# Editing a minibinder against a SnoaL-like protein

The target is a SnoaL-like domain-containing protein from Pseudonocardiaceae.

Target sequence: MTATPETWIGRYYELCGAKDIDRAMEFWAPEGVLRFANFDPLVGRELIHSTLSELVNSWVKETHTLLNLWELTGGLVAFEMDVAFDRHDGQHVSVPGAAVCRVDGERFLEQRIYVDMAPVFAATAGV

Starting binder sequence: MRKYTKEELKRIARRQIRIMREAREMLKNNPGISGYERNQLYFRIFMAKKVLVSAIRRLKEMQ

In silico complex, binder last:
């Protein structure tokens, strides 16, 4: 049984949510490019590795729920996800996200993630 | 996968220096901002520094 993009991308995000970035890097090409939100691209698996390894400590927990996934021609994969964050201040925040990826086998050549992180950083409204 | 030219890497590096400088100025000039606004500025600096260090290393490799 060949792993589908839905299966191996799901496994990648499970590792990221578990903060197992070392094993998550197995899903990146050596010269892969990660384009996250509004930040400039992270070019190369080494840079992606070091960056994600530090970034996952910004919240207590993150959980990805892969929703819709579309396989397109030319190794393109697009998908939607919900990303839930348990923040260090005890708040729980969920945001929608989308990604467009170029893949080869079970590896990202490029992953562009569209997400608005503002709710993750926003002060909690009083009530 | 397209390689960056030397001039592209220089532009990338200058952009990261500008981003970090501006974010640091905002932190300095606004000491009363909320912790979450402060975290947003710290993330901007963090990401810019990662890209800057990588760009400088690549420039050194092109000597």
């Amino acid at each position: 049984m060949t792993a589908t993009p839905e299966t191996w991308i799901g496994r990648y995000y499970e590792l990221c949510g578990a903060k197992d970035i070392d094993r998550a890097m197995e899903f990146w090409a050596p010269e892969g490019v990660l384009r996250f939100a509004n930040f400039d691209p992270l070019v190369g698996r080494e840079l992606i590795h070091s960056t994600l390894s530090e970034l996952v400590n910004s919240w207590v927990k993150e959980t990805h729920t892969l929703l819709n996934l579309w396989e397109l021609t030319g190794g393109l994969v697009a998908f939607e996800m919900d990303v839930a964050f348990d923040r260090h201040d005890g708040q729980h925040v969920s945001v929608p996200g989308a990604a467009v990826c170029r893949v080869d086998g079970e590896r990202f050549l490029e992953q562009r993630i569209y997400v608005d992180m503002a709710p993750v950083f926003a002060a909690t409204a009083g009530v | 996968m397209r390689k960056y030219t030397k001039e592209e890497l220089k532009r990338i590096a200058r952009r990261q220096i500008r981003i970090m400088r501006e974010a640091r100025e905002m932190l300095k000039n606004n000491p009363g901002i909320s912790g979450y606004e402060r975290n947003q500025l710290y993330f901007r600096i963090f990401m810019a520094k990662k890209v800057l260090v990588s760009a400088i290393r690549r420039l050194k490799e092109m000597q």

All structures and binding effects here are model predictions, not experimental findings.

## Trial 1: Phe43Leu/Arg58Lys

Q: Does Phe43Leu/Arg58Lys weaken predicted binding to the target?

A: Yes, greatly. In the starting binder's second helix, Phe43 rests against target Leu55 and Phe121, while Arg58 hydrogen-bonds to the backbone of target Val43. The variant cannot be placed reliably. Leucine may fill the hydrophobic patch less well than a ring, but neither edit is isolated here.

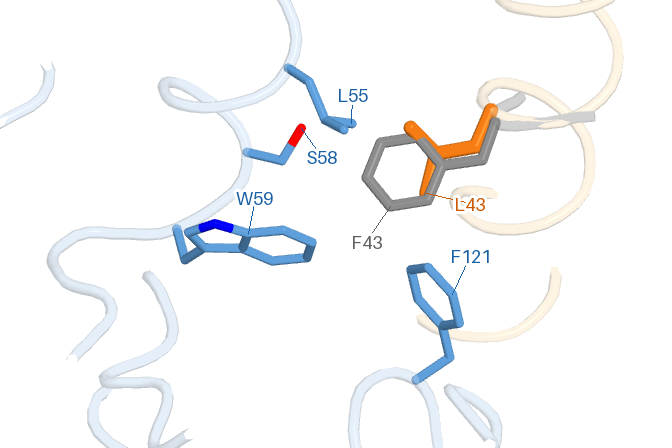
Phe43Leu on the earlier pose near target Leu55 and Phe121, with the old side chain gray, the new one orange and target residues blue. These views use one predicted model apiece and draw its polar contacts as dashes; the text counts only contacts that most of the models share.

## Trial 2: Arg15Tyr/Tyr36His

Q: Is modelled binding better after Arg15Tyr/Tyr36His, or not?

A: It is far worse. Arg15, in the binder's first helix, forms a salt bridge with target Asp40, and binder Tyr36 lies against target Phe121, Ala122 and Ala123. No dependable pose emerges after the edits. Tyrosine cannot supply arginine's charge, which is one possible cause.

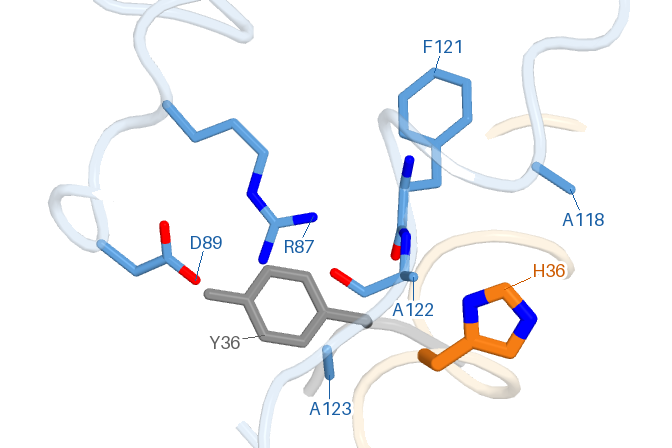
Tyr36His with target Arg87, Asp89, Phe121 and Ala123.

## Trial 3: Arg15His/Phe46Met

Q: How does predicted affinity change with Arg15His/Phe46Met?

A: It falls. Binder His15 hydrogen-bonds to target Asp40, but the salt bridge is gone. In the second helix, binder Met46 keeps phenylalanine's contact with target Glu54 and loses Thr51. Either loss could contribute.

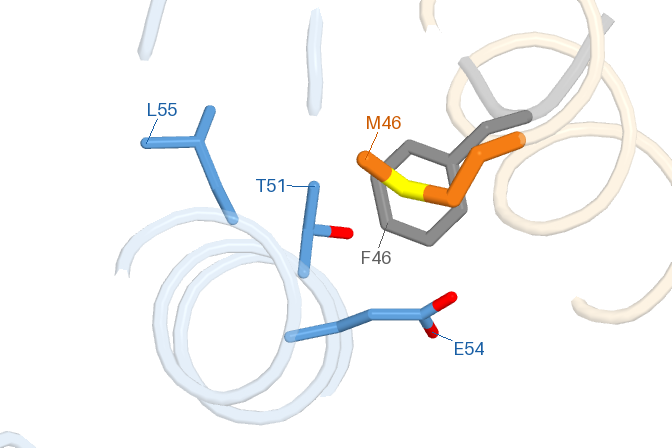
Phe46Met with target Thr51, Glu54 and Leu55.

## Trial 4: Ala48His

Q: Is the Ala48His variant predicted to gain or lose affinity?

A: It gains affinity. Ala48, in the binder's second helix, has no stable partner, whereas histidine reaches Phe39 in a target loop. Its flat ring probably covers aromatic surface that alanine is too short to use. Other contacts rearrange, with binder Ile12 now meeting target Asp40 and binder Phe46 meeting target Leu55. The edit is carried forward.

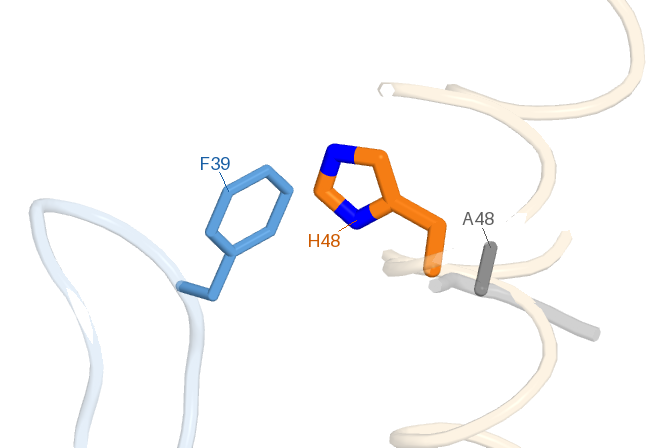
Ala48His with target Phe39.

## Trial 5: Arg15Ala

Q: Is the best design so far improved by Arg15Ala in the predictions?

A: It appears not; binding worsens sharply. Alanine gives up the salt bridge to target Asp40 and finds no lasting replacement. The binder shifts, and its Tyr36 loses contacts with target Arg87 and Asp89. This lone edit suggests that the charge pair helps hold the whole binder in position.

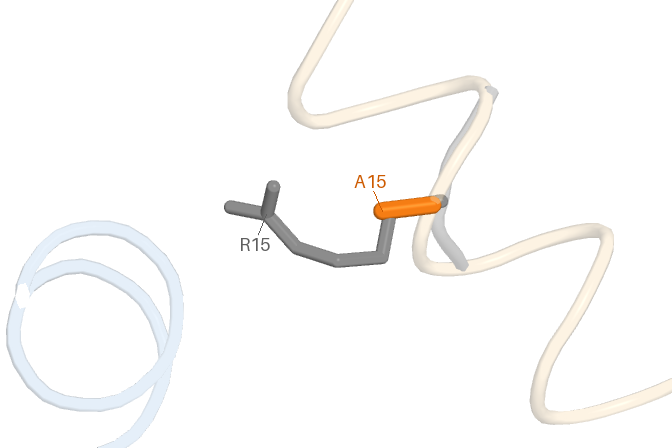
Arg15Ala, with the old binder laid onto the new pose and no target residue close enough to draw.

## Trial 6: Ile12Asn

Q: Does Ile12Asn raise, lower or preserve predicted binding?

A: It lowers it. Ile12, in the binder's first helix, sits against target Asp40, and asparagine does not maintain that contact. Binder Tyr4 also loses target Pro41, although a few contacts form elsewhere. A nonpolar side chain seems to fit here, even beside a charged residue.

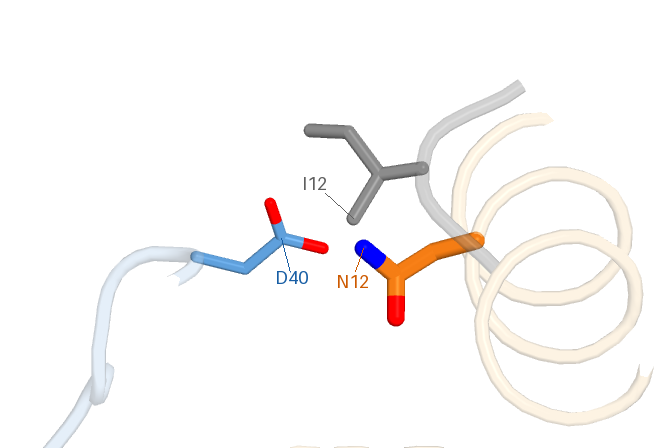
Ile12Asn with target Asp40.

## Trial 7: Tyr36Gly/Gln40Tyr

Q: Is Tyr36Gly/Gln40Tyr expected to make this a weaker binder?

A: No, a stronger one. Binder Gly36 only grazes target Phe121 and Ala123, giving up tyrosine's hydrogen bonds to target Arg87 and Asp89. One turn along the helix, binder Tyr40 keeps glutamine's contact with target Phe121 and adds Ala118. Binder Phe43 also gains target Met117.

A ring may suit this hydrophobic target helix better from position 40, though the edits' effects cannot be separated. Both are kept.

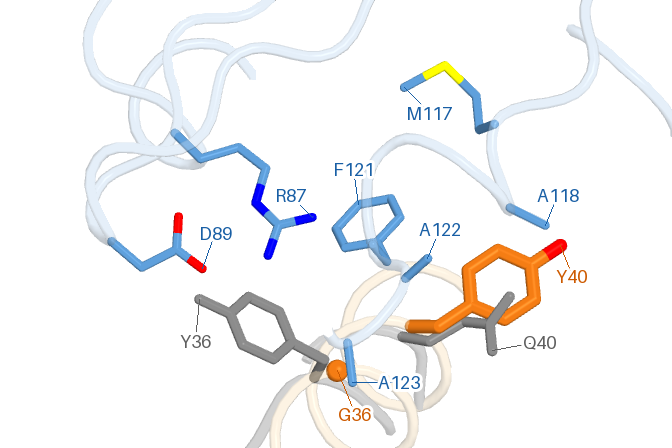
Tyr36Gly/Gln40Tyr with target Arg87, Asp89, Ala118 and Phe121.

## Trial 8: Arg58Phe

Q: Is predicted binding better after Arg58Phe, or not?

A: It is much worse. Near the end of the binder's second helix, phenylalanine touches target Val43 just as arginine does, while binder Ser54 loses target Leu42. These contacts hardly explain so large a drop. The missing positive charge may matter, since target Glu31 is nearby.

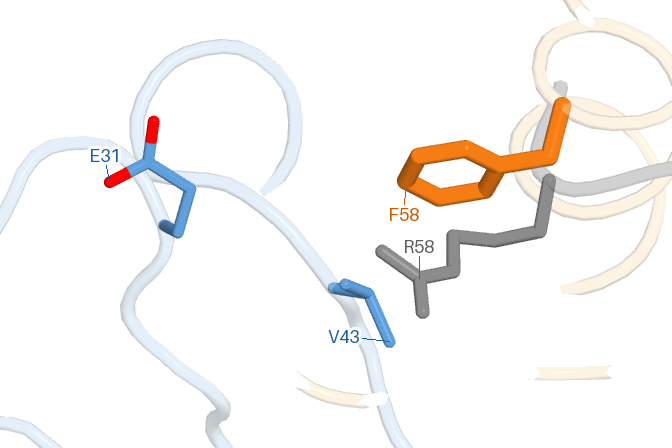
Arg58Phe with target Glu31 and Val43.

## Trial 9: Arg15Tyr/Phe46Ser

Q: What happens to computed affinity with Arg15Tyr/Phe46Ser?

A: It falls steeply, and the pose becomes uncertain. The edits remove the binder's salt bridge to target Asp40 and the ring that covers target Thr51, Glu54 and Leu55. Small, polar serine is unlikely to cover that surface, but losing the arginine could be enough by itself.

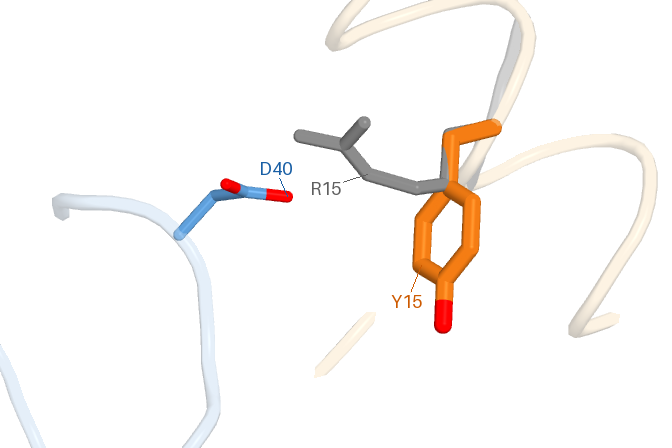
Arg15Tyr laid onto the earlier pose, with target Asp40.

## Trial 10: Met47Trp/Val51Tyr

Q: Does the Met47Trp/Val51Tyr variant gain or lose predicted affinity?

A: It loses a great deal. Binder Trp47 keeps methionine's contacts with target Phe36, Phe39 and Thr51, adding Leu42 and a hydrogen bond to the Asp40 backbone. Binder Tyr51 keeps valine's contact with target Asp40 and adds Leu47.

However, binder Met1, Ile12 and Tyr40 each lose a partner. Two bulky rings in the middle of the interface may keep its edges from settling.

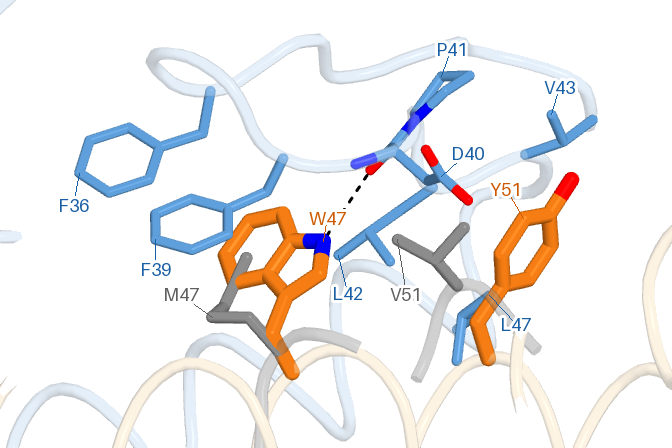
Met47Trp/Val51Tyr with target Phe36, Phe39, Asp40, Leu42 and Leu47.

## Trial 11: His48Phe/Arg58Ile

Q: Is the binder predicted to improve with His48Phe/Arg58Ile?

A: It appears not; binding is far weaker. Binder Phe48 meets target Phe39 as histidine does, but binder Ile58 no longer holds target Val43. Binder Val53 also loses target Leu47. Removing the arginine is a plausible cause, although an effect of Phe48 cannot be excluded.

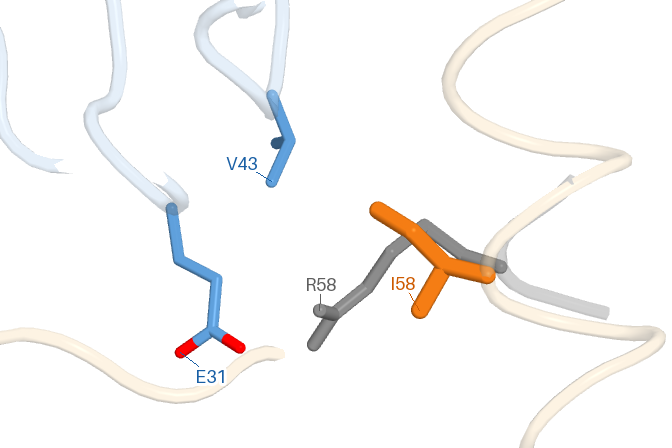
Arg58Ile with target Glu31 and Val43.

## Trial 12: Ile12Lys/Val51Leu

Q: Does Ile12Lys/Val51Leu raise, lower or preserve modelled binding?

A: It lowers it substantially. Despite its opposite charge, binder Lys12 forms no lasting contact with target Asp40, which isoleucine touches. Binder Leu51 keeps valine's contact with target Asp40 and adds Leu42. Meanwhile, binder Tyr40, Phe43 and Met47 lose target Ala118, Met117 and Phe36, respectively. Gains elsewhere apparently fail to offset this looser hydrophobic packing.

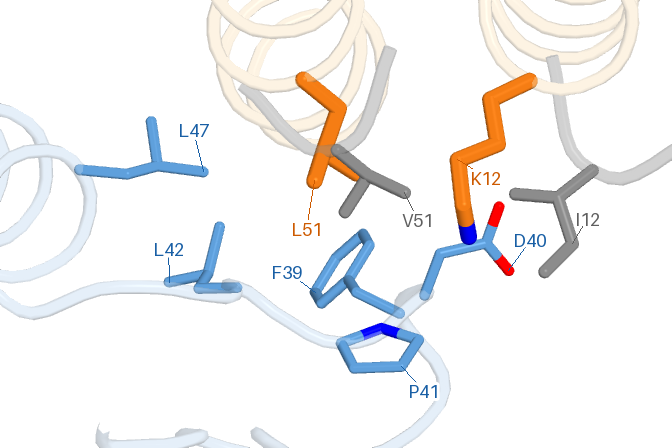
Ile12Lys/Val51Leu with target Phe39, Asp40, Pro41 and Leu42.

## Trial 13: Val53Ala/Arg57Met

Q: Does Val53Ala/Arg57Met make this a weaker binder in the predictions?

A: No, a stronger one. These binder positions lie a turn apart, facing Leu47 on a target helix. Binder Ala53 mostly gives up valine's contact with that leucine, while binder Met57 settles against it where arginine only brushes it. Flexible, nonpolar methionine may be the better partner, though neither edit is tested alone.

At the binder's N-terminus, Met1 trades target Val33 for Glu31 and Leu109, and binder Tyr4 takes up target Val33. Both edits are carried forward.

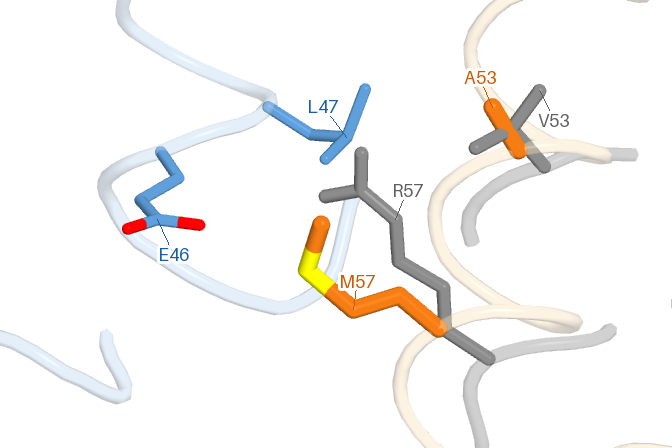
Val53Ala/Arg57Met with target Glu46 and Leu47.

## Trial 14: Phe46Asn/Lys50Asp

Q: Is computed binding better after Phe46Asn/Lys50Asp, or not?

A: It is far worse, with no reliable pose. In the best design so far, binder Phe46 covers target Thr51, Glu54 and Leu55, while binder Lys50 hydrogen-bonds to target Ser50 and forms a salt bridge with Glu54. Asparagine offers little nonpolar surface, and aspartate would be expected to repel that glutamate.

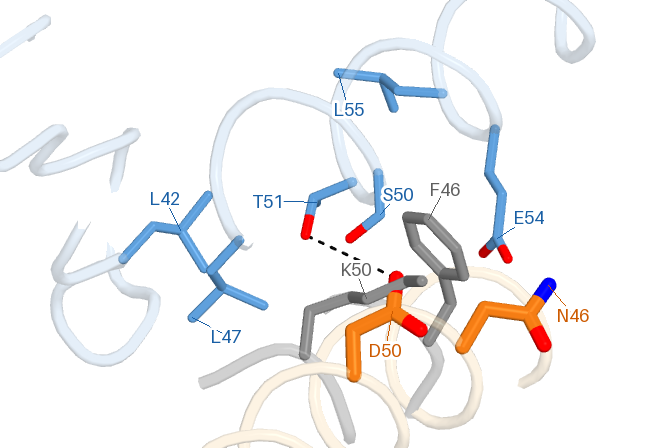
Phe46Asn/Lys50Asp with target Ser50, Thr51, Glu54 and Leu55.

## Trial 15: Arg2Leu/Met47Gln

Q: How does Arg2Leu/Met47Gln change predicted affinity?

A: It falls sharply, and the binder cannot be positioned with confidence. Arg2, in the binder's opening loop, only skims target Val33 and Glu110, whereas binder Met47 nestles against target Phe36, Phe39 and Thr51. Placing a polar amide against those rings seems the likelier problem, but the edits are not separated.

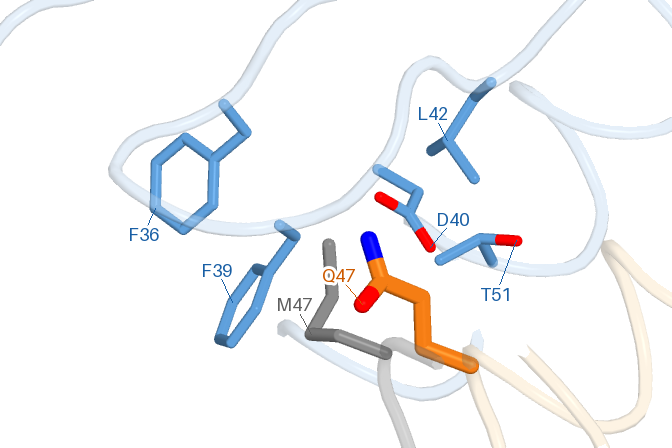
Met47Gln with target Phe36, Phe39 and Thr51.

## Trial 16: Lys50Leu/Arg58Ile

Q: Is the Lys50Leu/Arg58Ile variant expected to gain or lose affinity?

A: It loses heavily, and the binder adopts a different pose. Binder Leu50 lies against target Phe39, abandoning lysine's hydrogen bond to target Ser50 and salt bridge to Glu54. Binder Ile58 loses target Val43. The two positive side chains may help orient the helix in a way these nonpolar ones cannot.

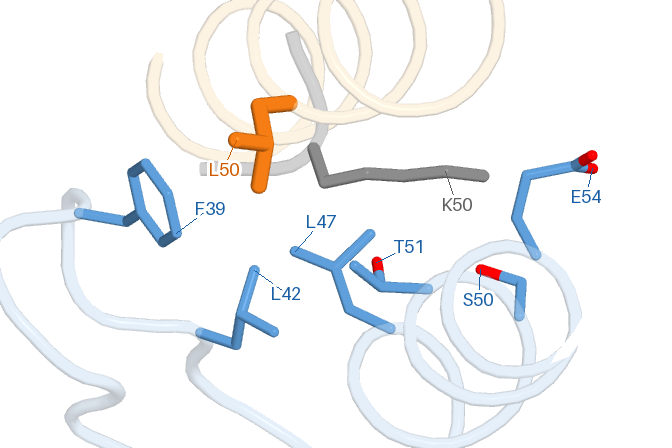
Lys50Leu with target Phe39, Ser50, Thr51 and Glu54.

## Trial 17: Arg58Lys

Q: Is the modelled binder improved by Arg58Lys?

A: It appears not; binding is about the same, so arginine stays. Binder Lys58 keeps the contact with target Val43 and adds a salt bridge to target Glu31. Binder Glu61 also comes close to that glutamate, and repulsion may cancel the benefit.

Lysine's tolerance suggests that this position favors a long, positive side chain. It also points toward Phe43Leu as the trouble in trial 1, although the rest of the binder differs there.

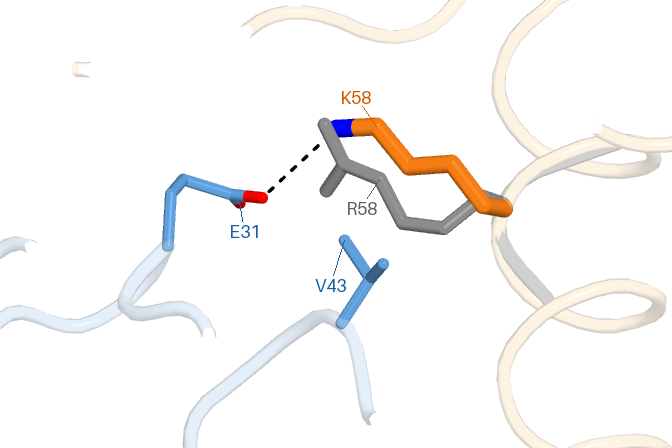
Arg58Lys with target Glu31 and Val43.

## Trial 18: Arg44Glu

Q: Does Arg44Glu raise, lower or preserve predicted binding?

A: It lowers it greatly. Arg44, in the binder's second helix, lies against target Phe39, which the shorter glutamate scarcely reaches. Binder Tyr4 also loses target Val33 and Val43, and binder Val51 loses target Pro41. Arginine's flat, positive tip can interact favorably with an aromatic ring, whereas a negative charge may suit neither the ring nor neighboring target Asp40.

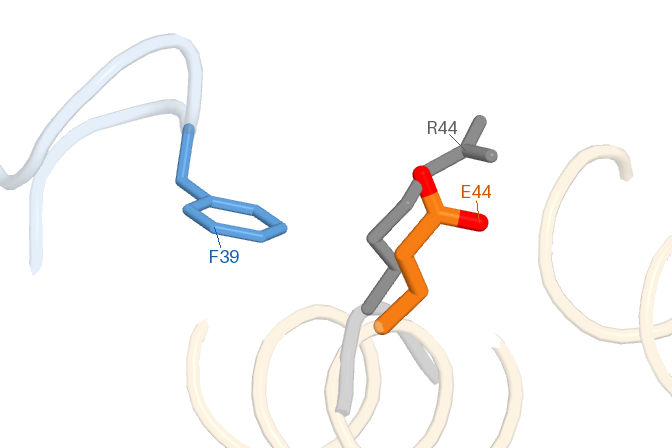
Arg44Glu with target Phe39.

## What the predictions favor

The best design overall comes from trial 13 and carries Tyr36Gly/Gln40Tyr/Ala48His/Val53Ala/Arg57Met. It has a confidently modelled interface and is predicted to bind far better than the starting design.

Final binder sequence: MRKYTKEELKRIARRQIRIMREAREMLKNNPGISGGERNYLYFRIFMHKKVLASAIMRLKEMQ

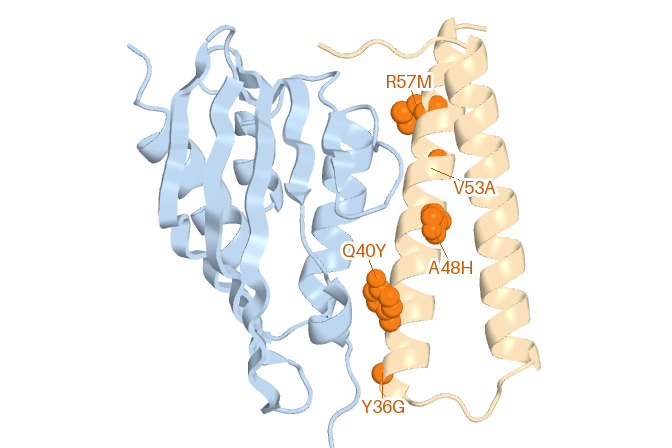
The final complex, with the target pale blue, the binder pale orange and side chains that differ from the start as orange spheres.

The predictions favor close packing around the target loop that holds Phe39 and Asp40. Binder Arg44, Met47 and His48 surround target Phe39, while binder Arg15 supplies a positive partner for target Asp40 and binder Ile12 adds nonpolar contact. The evidence is clearest at binder positions 12, 15, 44 and 48, each edited alone.

Along the target's helices, the favored binder residues are aromatic or nonpolar: Tyr40 and Phe43 by target Phe121, Phe46 by target Leu55, and Met57 by target Leu47. Positive side chains appear to suit binder position 50, opposite target Glu54, and position 58, where arginine and lysine fare similarly. Apart from position 58, these preferences rest on paired edits and are less certain.

The predictions argue against removing the positive charges at binder positions 15, 44, 50 and 58. With the same caution about paired edits, they disfavor polar replacements at 46 and 47 and extra bulk at 47 and 51. Added local contacts can accompany weaker predicted binding when packing loosens elsewhere.